# Reshaping a minibinder for a bacterial DUF6881 domain-containing protein

Target sequence: MRYIRVQWNHKFPDEPVEIFSELDDAGWEIRKIEVFPDGSLGSASRMETNGPTVLGDEPVPPLDEIAADQQFKPARISREEFEEIWSRRFTPITTN

Starting binder, 94 residues: MVSKEEVVEIVREAKKKHPRYAKMYENEKNFKVLVDFVYEVLTEEEFGEVEEAVDALFEEYREYAKSVGESNSTAALIFIVISYFVVKEILERQ

In silico complex, binder last:
Amino acid sequence: MRYIRVQWNHKFPDEPVEIFSELDDAGWEIRKIEVFPDGSLGSASRMETNGPTVLGDEPVPPLDEIAADQQFKPARISREEFEEIWSRRFTPITTN
Amino acid sequence: MVSKEEVVEIVREAKKKHPRYAKMYENEKNFKVLVDFVYEVLTEEEFGEVEEAVDALFEEYREYAKSVGESNSTAALIFIVISYFVVKEILERQ
């Protein structure tokens, strides 16, 4: 399992500004949290979804390919960082 | 300017280089959509930067994805990544 965060700089009100993903070794999404511009969270796993968020049905690209476009800022994160946010997936976070 | 045949060639090369997420473009419909968006956007306007052209492509993609009910952030991310490589190659040939 790999854990990543992708910050996404854009002006759309309905696209996430931050995406947290649990990935298998082939890059398939296992769990996912999306942070939206209004501070709301979406989440998805094989067993549940919350809000507009769904798991992709294609593997996530390598981080260096994502980072080629400066609108994205990808990073590897720890499992502990992912689990912290996953544990709060039903509790909206207001970000400033 | 860029020809549609050049766009097809470049999209095929990008698909070969990125096999891990090529499933999206195995479907002839999705392949044609990417080719048509790239050709249309790059023939209607000149772009000085790859990122500007990719932004224009993503605005087209958003409308298309919403119209067919196939929108998720991973698909969007893959589209932007592929579009970046395709546009960069096209602009470098000019």

The target's site includes aromatic residues (Trp8, Phe12, Phe72), a proline-rich loop from Pro59 to Pro62, and a helix bearing Glu65, Ile66 and Ala68. Its charges are mostly negative, with Asp14 and Glu15 in one patch and Glu29 and Glu34 near Lys32 in another.

Every structure and binding outcome here is computed rather than measured. Each step makes replacements in the reference, the best binder so far.

## Around the aromatic residues and the proline-rich loop

Step 1. Does the E70K variant bind less well than the reference?

Prediction: No, about as well. Binder loop residue Glu70 has no steady target contact, and lysine only grazes target Glu58. The charge reversal probably lies too far out to matter and is not kept.

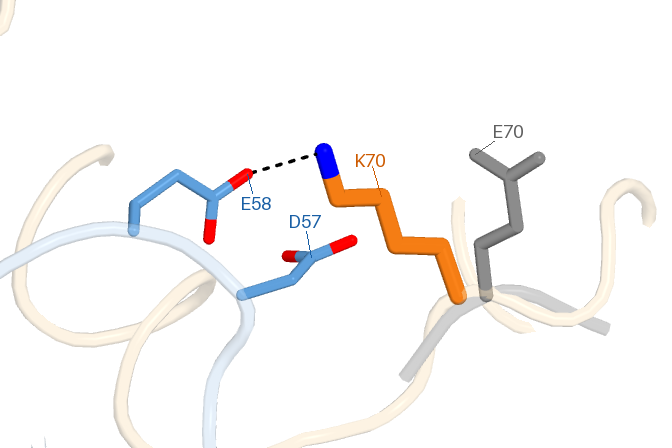
E70K near target Asp57 and Glu58, with the old side chain gray, the new one orange and target residues blue. Dashes in these pictures mark polar contacts in a single prediction; the text follows the consensus of the predictions, so the two can differ.

Step 2. Should the I80V variant bind worse than the reference?

Prediction: No, about the same. In binder helix 5, Ile80 rests against target Trp8, Gln71 and Phe72. The shorter valine retains only Phe72, suggesting that some of this packing is dispensable. The reference keeps Ile80.

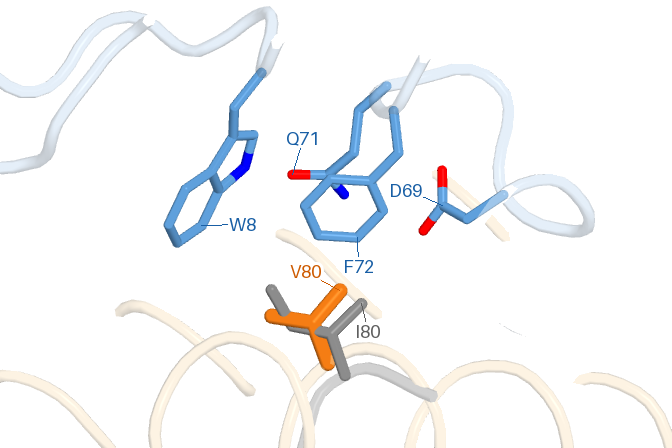
I80V with target Trp8, Gln71 and Phe72.

Step 3. Is binding worse or better with F58I and R62T?

Prediction: Worse. Both helix 4 positions still meet target Phe12, but binder residue 58 loses target Trp8, and residue 62 loses its salt bridges to target Asp14 and Glu15. The missing ring, the missing charge or both could be responsible. Neither replacement is kept.

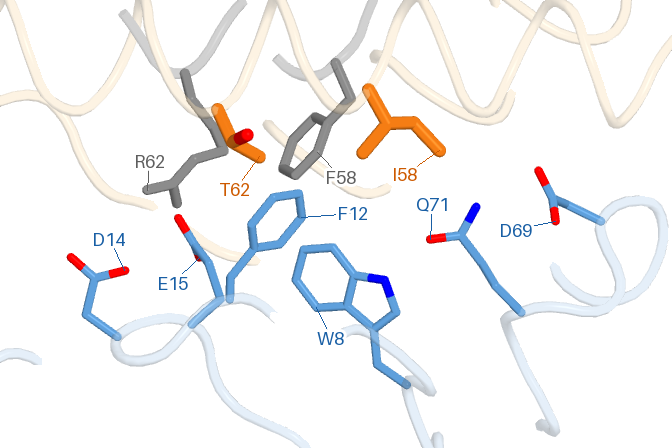
F58I and R62T with target Trp8, Phe12, Asp14 and Glu15.

Step 4. With R20F and V81T swapped in, does the binder hold on any differently?

Prediction: Yes, it holds on better. Binder loop residue Arg20 hydrogen-bonds to the backbone of target Ala26 but sits near another positive charge, target Arg2. Phenylalanine instead lies along target Pro59, Val60, Pro61 and Pro62. In helix 5, Thr81 keeps valine's contact with target Glu65 and gives up Ile66.

Aromatic rings pair well with prolines, so new packing and relief of repulsion are plausible causes, though the replacements are not tested separately. Both enter the reference.

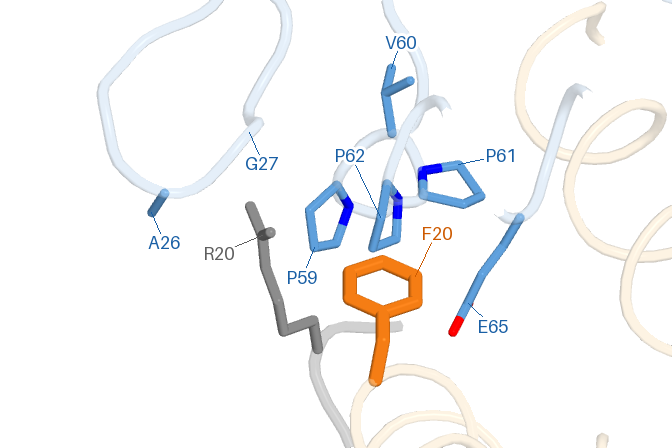
R20F with target Ala26 and Pro59 through Pro62.

## The faces of binder helices 4 and 5

Step 5. How does binding shift, if at all, with N30D and L77G?

Prediction: It shifts downward. Binder position 30, in helix 3, makes no lasting target contact in either form. In helix 5, Leu77 leans on target Phe72, which glycine hardly reaches. Glycine may both leave a gap and loosen the helix. The pair is dropped.

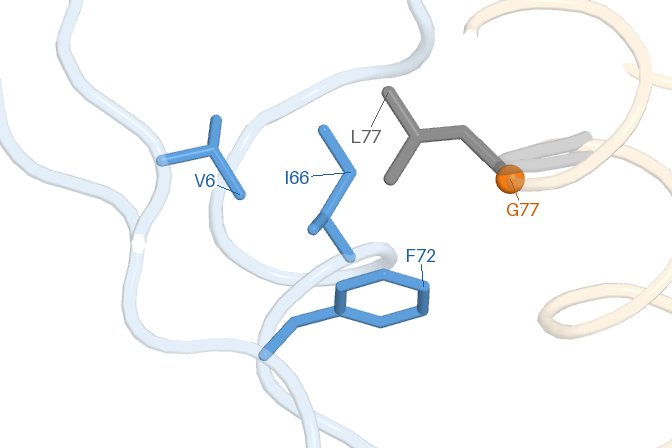
L77G with target Val6, Ile66 and Phe72.

Step 6. Does the variant with S73L and T74Y bind less well than the reference?

Prediction: Yes, far less well. In helix 5, Ser73 hydrogen-bonds to target Lys32 and Glu34, and Thr74 to target Glu29 and Lys32. Bulky residues probably cannot fit this polar network, but the variant has no reliable placement from which to read new contacts. The reference stands.

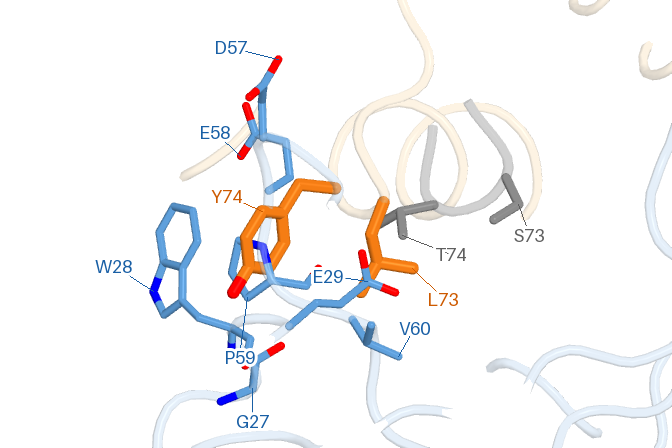
S73L and T74Y laid onto the reference's pose, near target Trp28, Glu29 and Val60.

Step 7. Should V54L with K66G bind worse than the reference?

Prediction: Yes, worse. In helix 4, either residue at position 54 only brushes target Asp69 and Gln71, whereas glycine removes the salt bridge from binder Lys66 to target Asp14. That loss, or added flexibility, is the likelier explanation. Neither replacement stays.

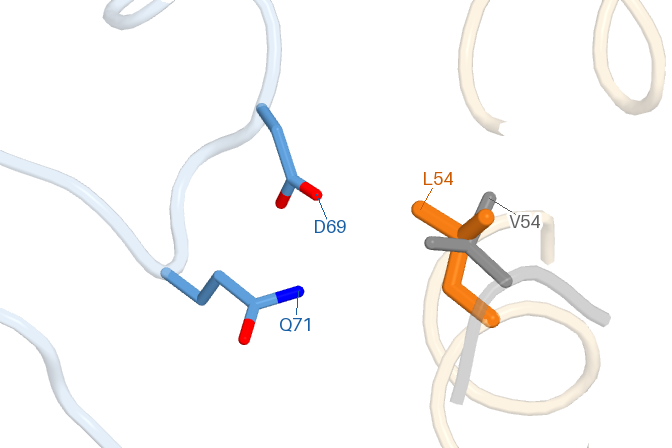
V54L with target Asp69 and Gln71.

Step 8. Is binding worse or better with A76F and L77W?

Prediction: Much worse. In helix 5, position 76 adds target Phe72 to its contact with Trp8. Position 77 spreads beyond target Phe72 to Val6, Ile19, Val60, Pro61 and Ile66. However, binder Lys66 loses its bridge to target Asp14, and binder Ser73 its bond to target Lys32. The large rings may wedge these polar partners apart despite touching more surface. Both are discarded.

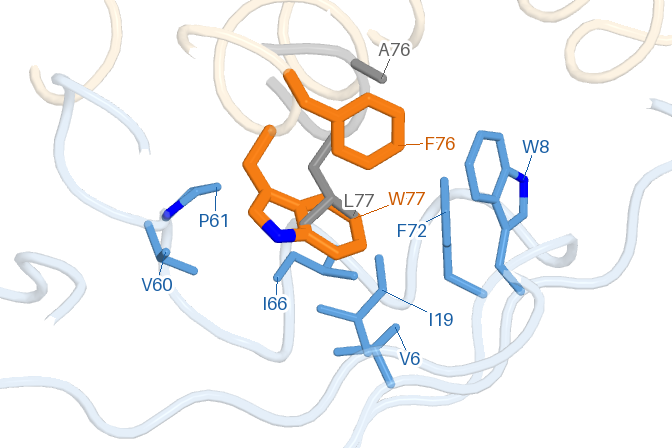
A76F and L77W with target Val6, Trp8, Ile19, Ile66 and Phe72.

Step 9. With K66G and F85V, does the binder hold on any differently?

Prediction: Yes, its hold weakens. The bridge to target Asp14 disappears again, and valine in helix 5 loses phenylalanine's contacts with target Glu65 and Ala68. Suspicion falls on K66G a second time, but it is never tested alone. The reference is unchanged.

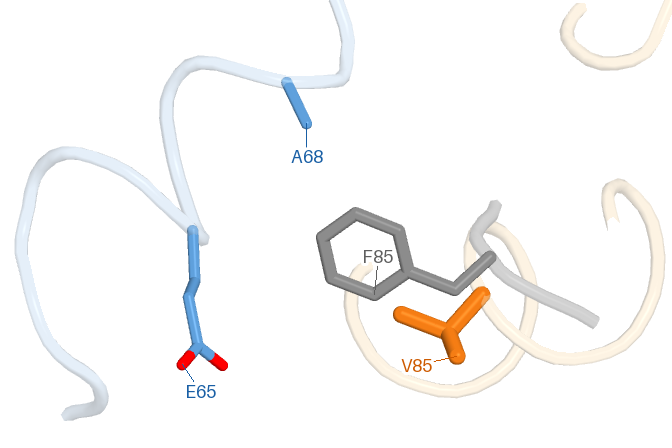
F85V with target Glu65 and Ala68.

Step 10. How does binding shift, if at all, with R62E and L77H?

Prediction: It falls sharply. The variant cannot be placed with confidence, so only the old contacts offer clues. Glutamate at binder position 62 would face arginine's acidic partners, target Asp14 and Glu15, while histidine would bring polarity to leucine's contact with target Phe72. Either could hurt, and neither is kept.

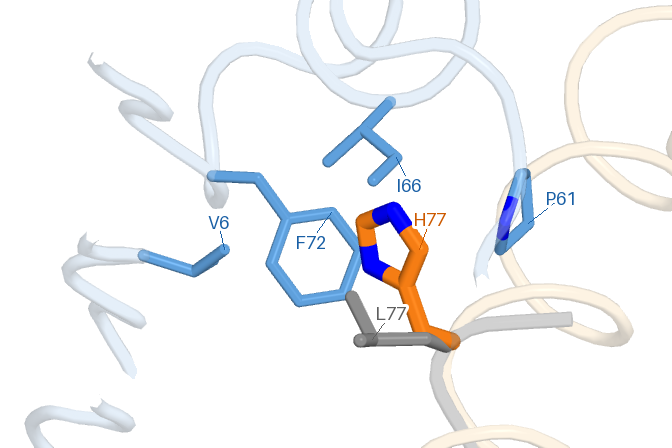
L77H laid onto the reference's pose, near target Pro61, Ile66 and Phe72.

Step 11. Does the variant with E52D and F58H bind less well than the reference?

Prediction: No, it binds better. Both lie in binder helix 4, where position 52 has no steady target partner before or after. His58 preserves phenylalanine's contacts with target Trp8, Phe12 and Glu15, reaches His10, and hydrogen-bonds to Glu15. A polar ring seems suited to this aromatic and acidic patch, although a contribution from E52D cannot be excluded. Both are carried forward.

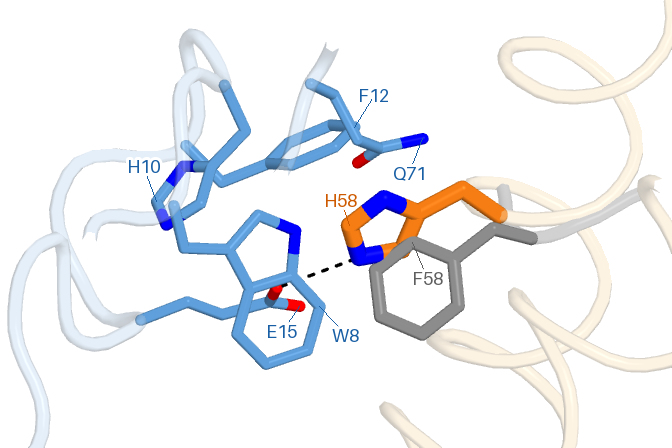
F58H with target Trp8, His10, Phe12 and Glu15.

Step 12. Should the S73W variant bind worse than the reference?

Prediction: Yes, worse. Tryptophan settles against target Trp8, Glu15 and Pro16 but forfeits serine's hydrogen bonds to target Lys32 and Glu34. The packing apparently cannot repay that loss, so the binder keeps Ser73.

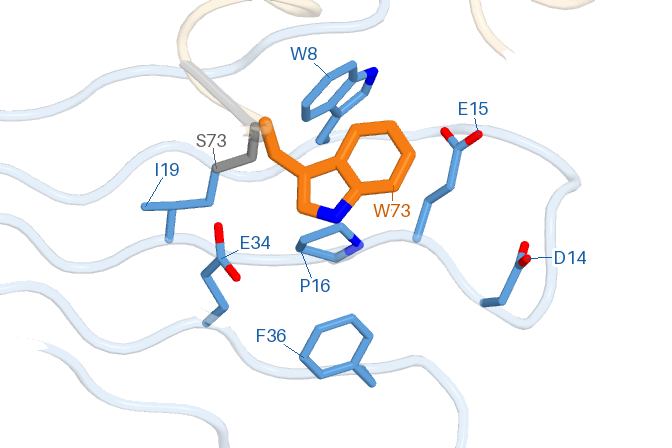
S73W with target Trp8, Glu15, Pro16 and Glu34.

Step 13. Is binding worse or better with H58Y?

Prediction: Neither; it is about unchanged. Tyrosine loses target His10 but retains Trp8, Phe12 and the hydrogen bond to Glu15. This supports the idea that binder position 58 benefits from a ring with a hydrogen-bond donor. Histidine stays.

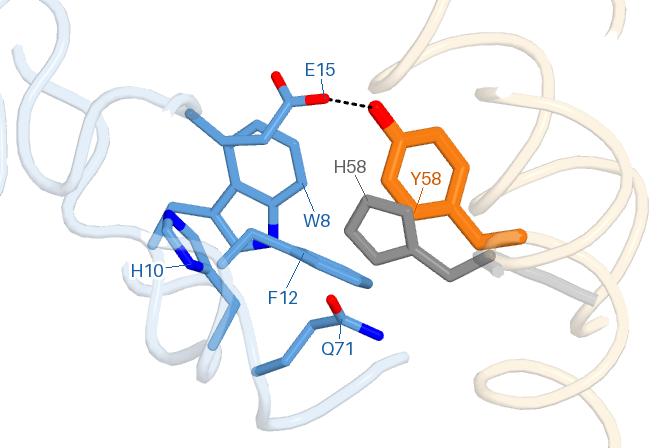
H58Y with target Trp8, His10, Phe12 and Glu15.

## The target's helix and neighboring patches

Step 14. With Y84L, does the binder hold on any differently?

Prediction: Yes, it holds on far more weakly. Leucine in helix 5 still touches target Ala68 and Asp69, but lacks tyrosine's hydrogen bond to the Ala68 backbone. That bond, perhaps with the ring's shape, may steady the whole helix, since binder Leu77 and Ile78 also lose contacts. The binder retains Tyr84.

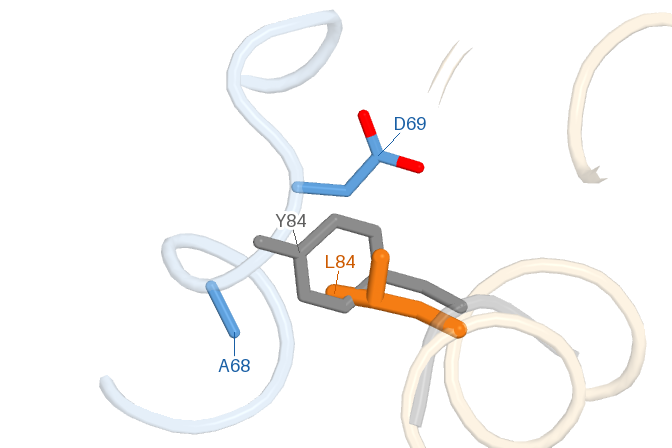
Y84L with target Ala68 and Asp69.

Step 15. How does binding shift, if at all, with F20K?

Prediction: It shifts downward. Binder Phe20 covers target Pro59 through Pro62, while lysine reaches only Pro62. As in step 4, a ring appears to suit this nonpolar stretch better than a flexible, charged chain. Phenylalanine remains.

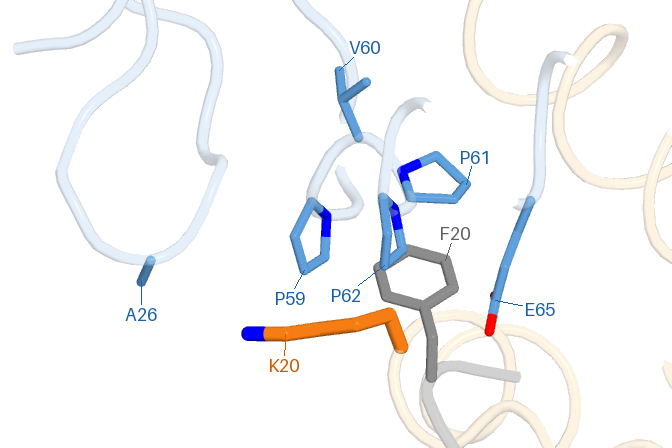
F20K with target Pro59 through Pro62.

Step 16. Does the S73I variant bind less well than the reference?

Prediction: Yes, far less well. Isoleucine has no hydroxyl to bond with target Lys32 and Glu34, and no trustworthy bound arrangement emerges. Branching near the backbone might explain why it fares worse than tryptophan, but contacts cannot settle this. Serine stays.

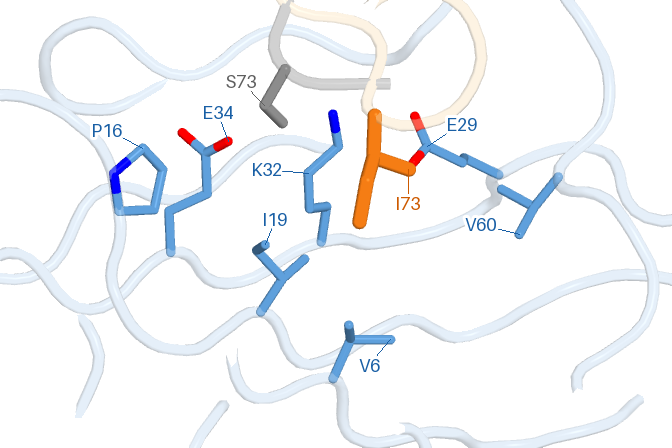
S73I laid near target Glu29, Lys32 and Glu34.

Step 17. Should the Y21T variant bind worse than the reference?

Prediction: No, it should bind better. In binder helix 2, threonine keeps tyrosine's contact with target Pro61 and adds a hydrogen bond to Glu65. Tyrosine makes that bond in the starting design but not in this reference, so the smaller residue may simply fit the present arrangement more easily. Y21T joins the reference.

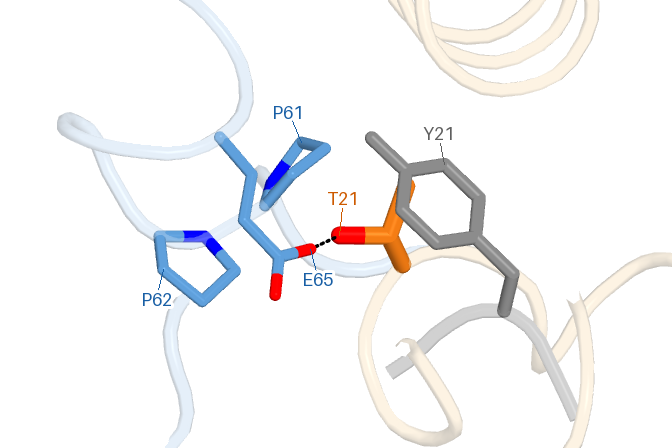
Y21T with target Pro61, Pro62 and Glu65.

Step 18. Is binding worse or better with H18K and A75S?

Prediction: Much worse. Binder loop residue His18 rests against target Glu65 and hydrogen-bonds to it, while Ala75 in helix 5 has no steady target contact. The variant's position on the target is uncertain. Lysine may miss histidine's geometry despite its complementary charge, or serine may unsettle the helix. Neither is kept.

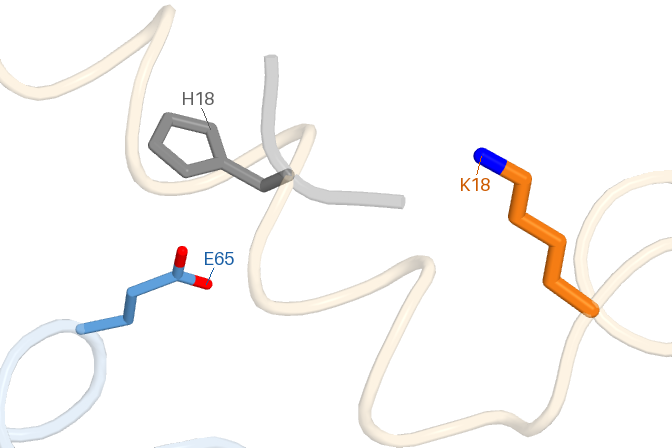
H18K laid onto the reference's pose, beside target Glu65.

## What the target wants

The best design comes from step 17 and carries R20F, Y21T, E52D, F58H and V81T. It has a confidently modelled interface and is predicted to bind far better than the start.

Final sequence: MVSKEEVVEIVREAKKKHPFTAKMYENEKNFKVLVDFVYEVLTEEEFGEVEDAVDALHEEYREYAKSVGESNSTAALIFITISYFVVKEILERQ

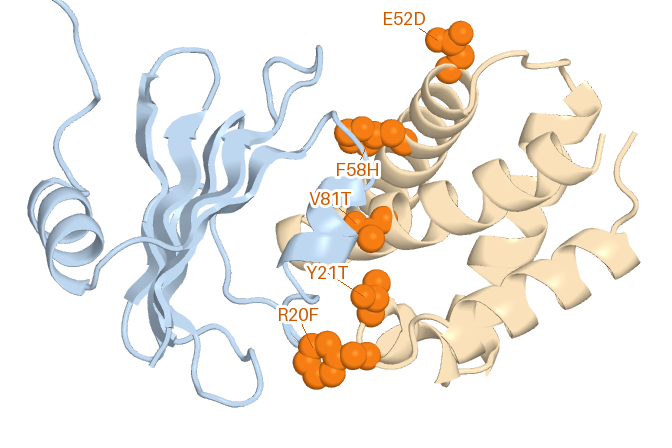
The final complex, with the target pale blue, the binder pale orange and side chains that differ from the start as orange spheres.

Along the target's proline-rich loop and Glu65, the predictions favor an aromatic ring at binder position 20, flanked by the hydrogen-bonding His18 and Thr21. Near target Trp8, Phe12 and Glu15, they favor histidine or tyrosine at binder position 58. Paired replacements also suggest keeping binder Arg62 and Lys66 opposite the acidic patch around target Asp14.

In binder helix 5, they favor small hydroxyl-bearing residues at 73 and 74, a medium-sized nonpolar residue at 77 and tyrosine at 84, while 80 tolerates valine. The evidence is most direct for 73 and 84, where single replacements lower predicted binding.

The changes to avoid are bulk at 73, positive charge at 20 and loss of tyrosine at 84. Less certainly, the predictions also disfavor an acid at 62, glycine in the contacting helices and oversized rings at 76 and 77, even when those rings add contacts.